# Reshaping a minibinder against a bacterial flavin reductase domain protein

The binder covered a mixed surface of strands, loops and helices, with hydrophobic patches, charged side chains and exposed backbone. That surface belonged to a bacterial FMN-binding flavin reductase domain protein.

Target sequence: MSAIDKLYGPVTIVTVNVEGKMNGITVAWATRVSWHPKIVAVSIGKTRYSRELLDKADKFAVCIMGKGGREVAEYFGTVSGRNVNKFEKISYELSKSGLPIPSGTIAYLECKKTNQVEAGDHIVYFGLVEEEKVLKNEPPLVFGEGQIL

Starting binder, 74 residues: GKFNIRMFVFFGGEDDKLNEKVKKLVKKYAKQGKSDKEIAQKLFEESGEDYDEFAKRKENVKSIKRVIKWKLEE

In silico complex, binder last:
């Protein structure tokens, strides 16, 4: 185990809705990066289908998953949205902005995408937080040391 | 090739090229007569990781089943 594996993070699902095409992908590398204005960053692998949709998206949601959402998080992390609509199998609600919020989410952020930068084999997307909602007051699922804890 | 099996188990689903590479490895090991546990061990060895340590958590064993089941596809 290397020192970088000690950078634990919440298990999230980043979701988009581009012209009615919805997708989500499980992300462990999401964090707050600014107080004023409130900005988050999410890191997405260049080879992921969801990266293609994020490039086109004006908005995305960061859905923080609770402990009851492990199976949902594993589904969104292990199934590709290229040939399936993941939300056909997973219950969801629509946010104020029309972003899908999957079952098992305990809090979510609706973000306006402001810019992106290349970081090695990933693209980091920055989102200005425009809305936020807490659905359950509990700690999130955590990813660290190569596993969902 | 070099990949992180622990990350792949949880976040690999939208990487089509890596999925095909891992699927080929799983099928290869199955054709060699390896059990599900031995296949998982080989995948972890390819990544420089210890499957037996990973498998101490029952949830992790469940999580890798989707990858092992690729031996049954096509």
């Amino acid at each position: 185990m290397s020192a970088i594996d000690k950078l634990y993070g919440p298990v999230t699902i980043v979701t988009v809705n581009v012209e009615g095409k919805m997708n989500g992908i499980t992300v462990a590398w999401a964090t707050r990066v600014s107080w004023h204005p409130k900005i988050v960053a999410v890191s997405i692998g260049k080879t992921r289908y969801s990266r293609e949709l994020l490039d086109k998206a004006d908005k995305f949601a960061v859905c923080i998953m609770g402990k009851g959402g492990r199976e949902v998080a594993e589904y969104f992390g292990t199934v590709s949205g290229r040939n399936v609509n993941k939300f056909e199998k997973i219950s969801y609600e629509l946010s104020k902005s029309g972003l899908p919020i999957p079952s098992g989410t305990i809090a979510y952020l609706e973000c306006k995408k402001t810019n992106q930068v290349e970081a090695g084999d990933h693209i980091v997307y920055f989102g200005l937080v425009e809305e936020e909602k807490v659905l359950k007051n509990e700690p999130p699922l955590v990813f660290g040391e190569g596993q969902i804890l | 090739g070099k990949f992180n099996i622990r990350m792949f188990v949880f976040f690999g689903g939208e990487d089509d090229k890596l999925n095909e590479k891992v699927k080929k490895l799983v099928k290869k090991y199955a054709k060699q007569g390896k059990s599900d546990k031995e296949i998982a061990q080989k995948l972890f060895e390819e990544s420089g990781e210890d499957y037996d340590e990973f498998a101490k958590r029952k949830e992790n064993v469940k999580s890798i089943k989707r990858v092992i089941k690729w031996k049954l596809e096509e």

All structures and binding effects here came from computer predictions, not measurements. Each step made replacements in the best design so far and was compared with it.

## The first helix and the adjoining loop

Step 1 tried Met7Tyr in the binder's first helix, where methionine rested against target Phe143. Predicted affinity was essentially unchanged, and methionine stayed. Tyrosine met the same ring, apparently offering nothing extra.

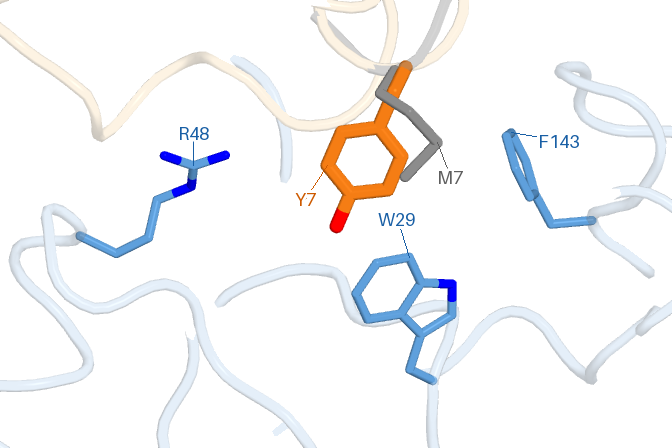
Met7Tyr near target Trp29, Arg48 and Phe143, with the old side chain gray, the new one orange and target residues blue. Here and below, any dashes link polar atoms that lie close in one sampled model; the text goes by what most predictions agree on, which may be fewer bonds.

Step 2 combined Glu14Lys and Glu59Arg. Loop residue Glu14 hydrogen-bonded to target Asn23, Ser50 and nearby backbone and formed a salt bridge with target Lys86; Glu59, in helix 5, lay against target Arg70. The calculation disfavored the pair, which was dropped. No reliable binding arrangement emerged, perhaps because both replacements brought positive charge toward positive target residues.

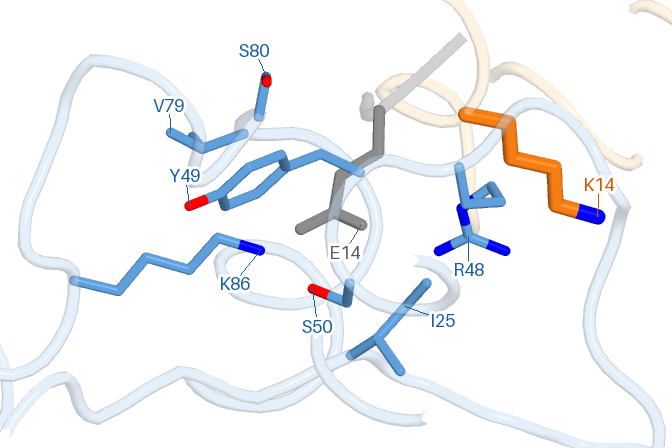
Glu14Lys with target Tyr49, Ser50 and Lys86.

Step 3, Met7Gln, again replaced the methionine touching target Phe143. Predicted affinity increased greatly, and glutamine was carried forward. It made no consistent target contact, while binder Glu14 gained a backbone hydrogen bond with target Tyr49. The effect may have been indirect, as the contacts did not explain its size.

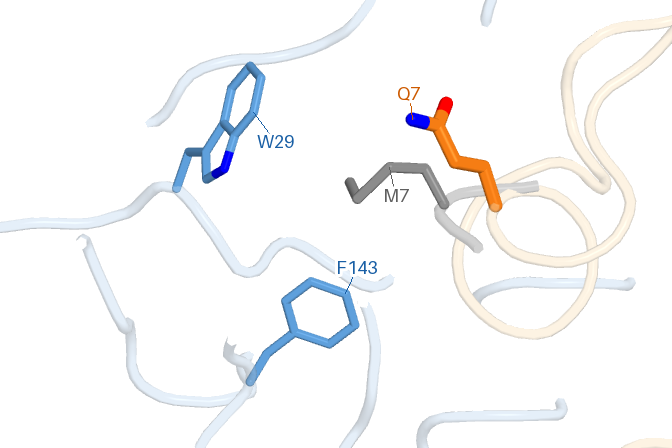
Met7Gln beside target Trp29 and Phe143.

Step 4 paired Gly13Ala with Lys71Leu. The loop glycine hydrogen-bonded backbone to backbone with target Gly77, and the helix 5 lysine to the backbone of target Thr78. The modelled interface deteriorated sharply, so neither was kept. Both bonds disappeared. Alanine may have strained the loop, and leucine's side chain cannot hydrogen-bond, but their effects were not separated.

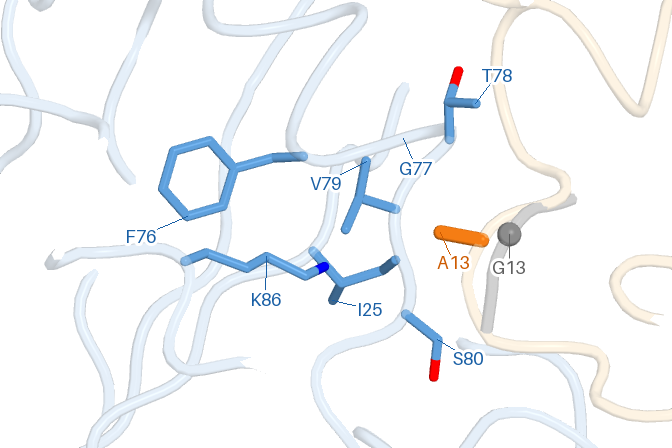
Gly13Ala near target Phe76, Gly77 and Thr78.

Step 5, Asp15Trp, replaced a loop aspartate that hydrogen-bonded to target Thr47 and formed a salt bridge with target Arg48. This was expected to hurt badly and was discarded. Tryptophan only grazed Thr47, suggesting that bulk was no substitute for those polar interactions.

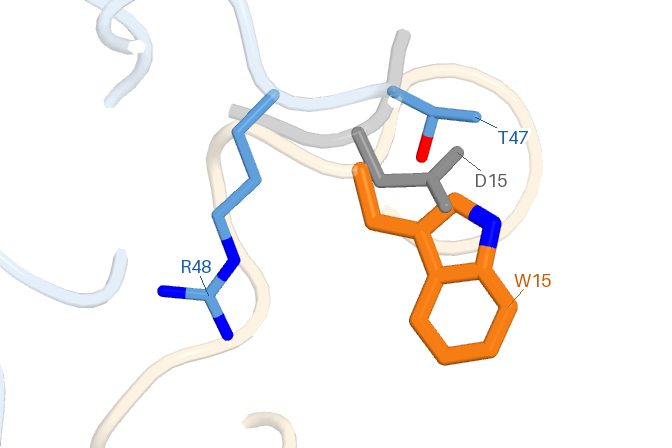
Asp15Trp beside target Thr47 and Arg48.

Step 6 introduced Gly1Ser and Phe11Asn. Gly1 had no lasting target contact; loop residue Phe11 lay against target Thr26, Ala28 and Phe143, its backbone bonded to target Arg48. The predicted effect was positive, and both were retained. Ser1 stayed unengaged, whereas Asn11 added hydrogen bonds to Arg48 and the Thr26 backbone. Binder Phe10 also gained packing along target residues 26–28. An amide plausibly suited these polar partners, although it was not tested alone.

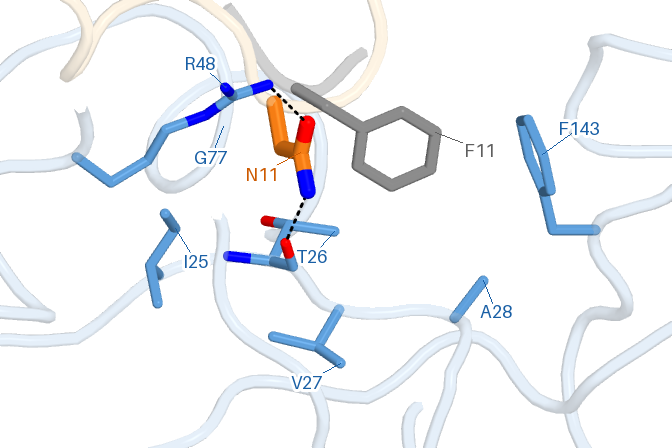
Phe11Asn among target Thr26, Ala28, Arg48 and Phe143.

Step 7, Glu14Gln, removed the charge from the residue linking target Asn23, Ser50 and Lys86. Predicted affinity fell steeply, and glutamate stayed. Glutamine lost the Asn23 and Ser50 bonds, turned to the backbone of target Phe76 and Val79, and kept only a hydrogen bond to Lys86. The site seemed to need a carboxylate, since similar shape was not enough.

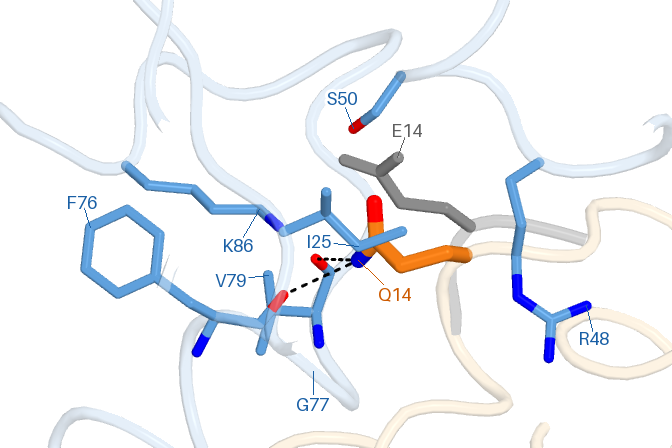
Glu14Gln with target Ser50, Phe76, Val79 and Lys86.

## The loops and their target partners

Step 8 combined Gly12Asn and Arg57Gln, in separate binder loops. Gly12 shared a backbone hydrogen bond with target Gly77, and Arg57 leaned on target Leu149. The modelled interface deteriorated, and both were set aside. Asn12 kept that bond and added one to target Arg48, while Gln57 traded Leu149 for a bond to target Gln147. Lost packing or loop flexibility may have outweighed these additions.

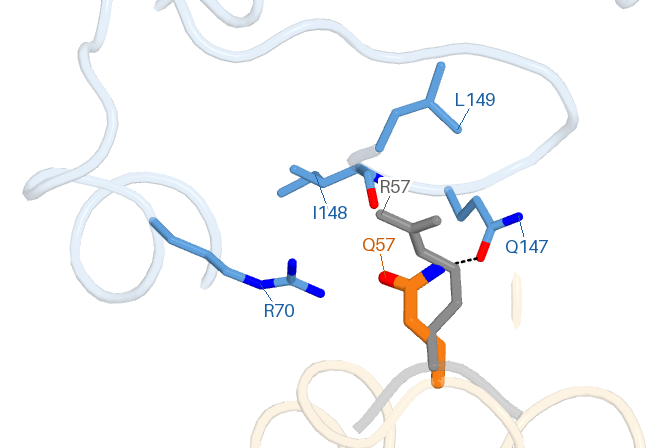
Arg57Gln near target Arg70, Gln147 and Leu149.

Step 9 tried Asn11Phe with Glu14Asp. Asn11 hydrogen-bonded to target Thr26 and Arg48, and Glu14 reached target Asn23, Ser50 and Lys86. The calculation strongly disfavored the combination, and it was dropped. Phenylalanine regained its earlier packing but gave up asparagine's added bonds. Aspartate held Ser50 yet lost Asn23 and Lys86, probably being too short. Either change could have contributed.

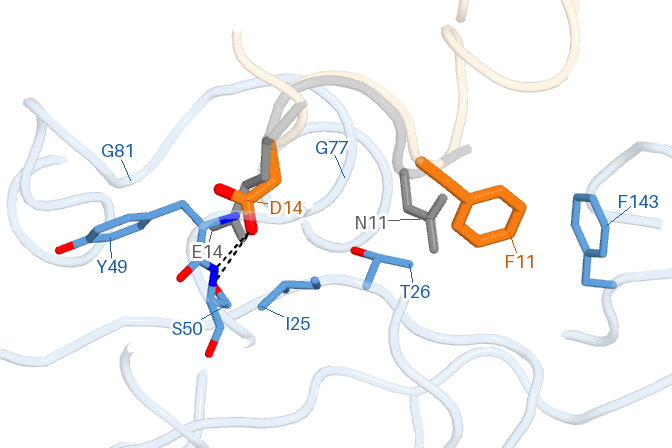
Glu14Asp and Asn11Phe with target Thr26, Tyr49, Ser50 and Phe143.

Step 10, Asn11His, changed only the asparagine bonded to target Thr26 and Arg48. The predicted effect was strongly negative, so asparagine remained. Histidine preserved just its backbone bond to Arg48, and binder Phe10 lost target Thr26 and Val27. Polarity alone seemed insufficient without the compact amide's geometry.

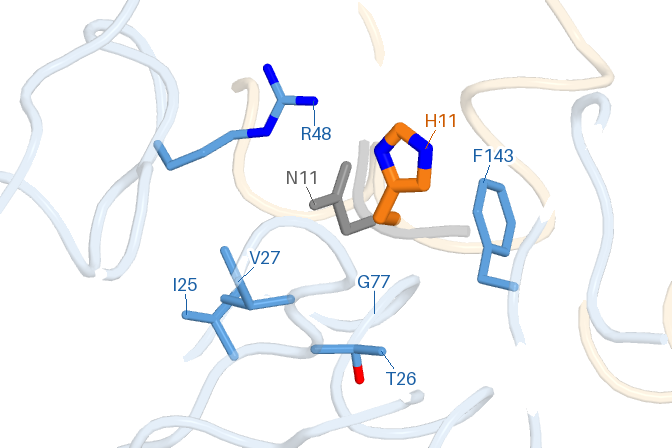
Asn11His beside target Thr26, Val27 and Arg48.

Step 11 joined Glu14Val to Glu74Asp. Glu14 still held its polar network, including target Ser50 and Lys86, while the binder's terminal Glu74 merely brushed target Val79. Predicted affinity decreased markedly, and neither was adopted. Valine only packed against target Ile25 and Arg48, and Asp74 had no stable partner. Given step 7, the missing carboxylate at position 14 was the likelier cause.

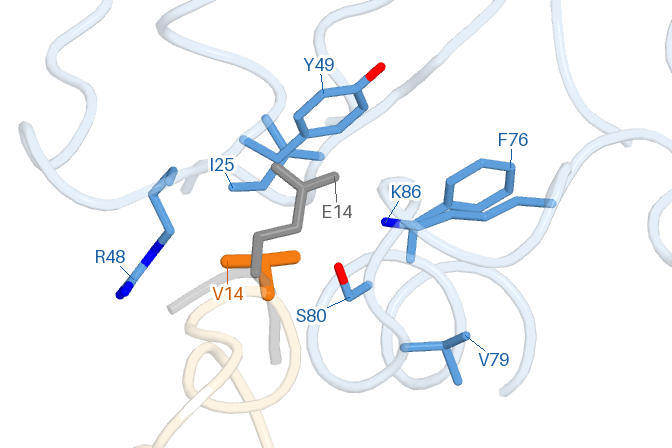
Glu14Val among target Ile25, Arg48, Tyr49 and Lys86.

## The patch around target Phe143

Step 12, Phe10Val, shrank a first-helix residue that touched target Val11, Thr26, Val27, Ala28, Phe143 and Ile148. The predicted effect was neutral, and phenylalanine stayed. Valine reached only Phe143, suggesting that the ring's broad packing was dispensable.

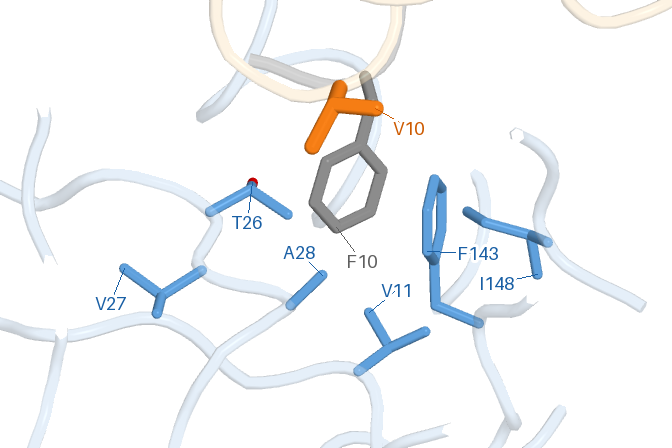
Phe10Val with target Val27, Ala28, Phe143 and Ile148.

Step 13 combined Phe10Tyr, on that same patch, with Lys17Glu, at a helix 2 position lacking regular target contact. The modelled interface improved, and both were carried forward. Tyrosine packed against target Val27, Ala28 and Phe143 and hydrogen-bonded to the Ala28 backbone. Its hydroxyl may have anchored the ring, though Glu17, also without a target partner, could have contributed through charge.

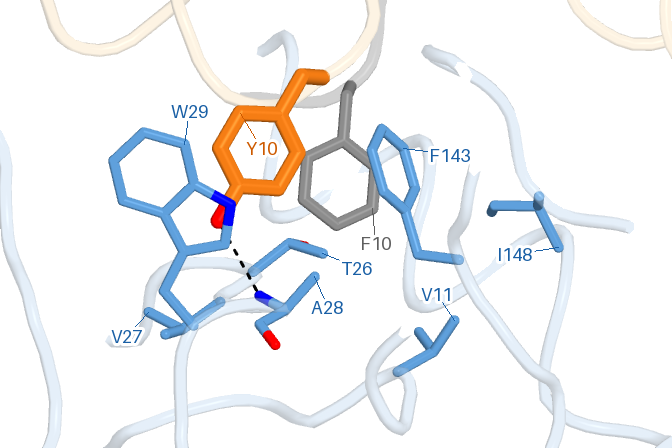
Phe10Tyr near target Val27, Ala28 and Phe143.

## Contacts along target residues 70–82

Step 14 paired Gly13Leu with Arg66Trp. Gly13 bonded to the backbone of target Gly77; Arg66, in helix 5, sat near target Arg70 and Glu71 and formed a salt bridge with target Glu74. The pair was expected to hurt severely and was discarded. The complex could not be modelled with confidence. Crowding in the loop would fit step 4, but removing the salt bridge could also have mattered.

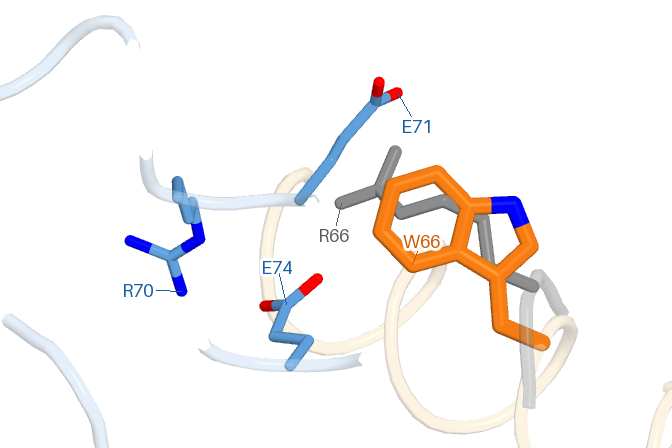
Arg66Trp beside target Arg70, Glu71 and Glu74.

Step 15, Val67Gly, removed a helix 5 side chain resting on target Thr78. Predicted affinity decreased, and valine was kept. Glycine scarcely reached Thr78, so the replacement probably cost packing and may have loosened the helix.

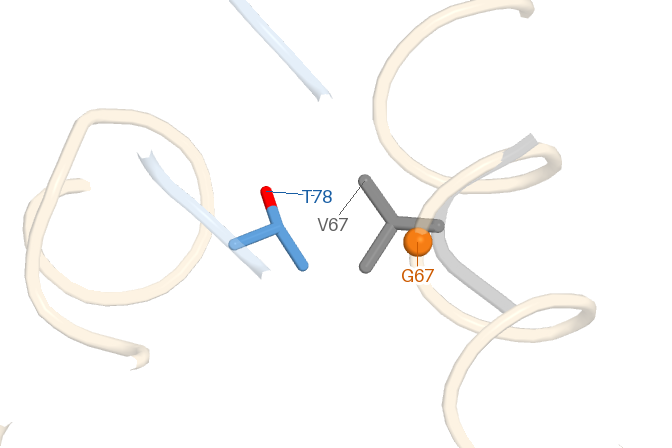
Val67Gly next to target Thr78.

Step 16, Asp16Leu, replaced the helix 2 aspartate that formed a salt bridge with target Arg82. The calculation disfavored it heavily, and aspartate remained. No dependable bound structure was obtained, plausibly because leucine could not complement arginine's charge.

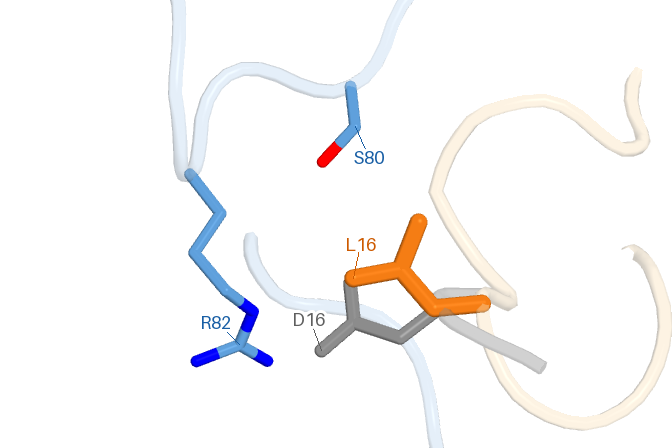
Asp16Leu near target Ser80 and Arg82.

## What the predictions favored

The best design overall came from step 13 and carried Gly1Ser, Met7Gln, Phe10Tyr, Phe11Asn and Lys17Glu. Its interface was modelled confidently, with predicted affinity far above that of the start.

Final binder: SKFNIRQFVYNGGEDDELNEKVKKLVKKYAKQGKSDKEIAQKLFEESGEDYDEFAKRKENVKSIKRVIKWKLEE

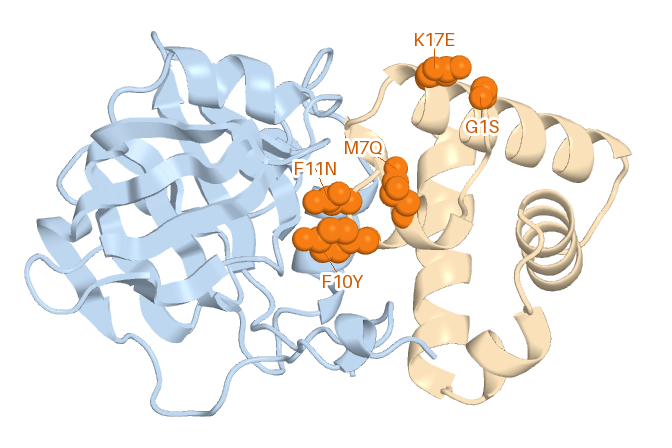
The whole final complex, with the target pale blue, the binder pale orange and side chains that differ from the start as orange spheres.

The predictions favored an interface centered on binder positions 11–16: a compact amide at 11 for target Thr26 and Arg48, glutamate at 14 for target Asn23, Ser50 and Lys86, and aspartates at 15 and 16 for target Thr47 and Arg82. Glycines at 12 and 13 seemed preferable against target Gly77, though they were only replaced alongside other residues.

Around this core, the calculation favored glutamine at binder position 7, valine at 67 against target Thr78 and, as part of a pair, tyrosine at 10 against target Ala28. It argued against rings at 11, a neutral residue at 14, hydrophobic replacements at 15 or 16, and glycine at 67. Well-placed polar groups generally appeared to matter more to this target than added hydrophobic bulk.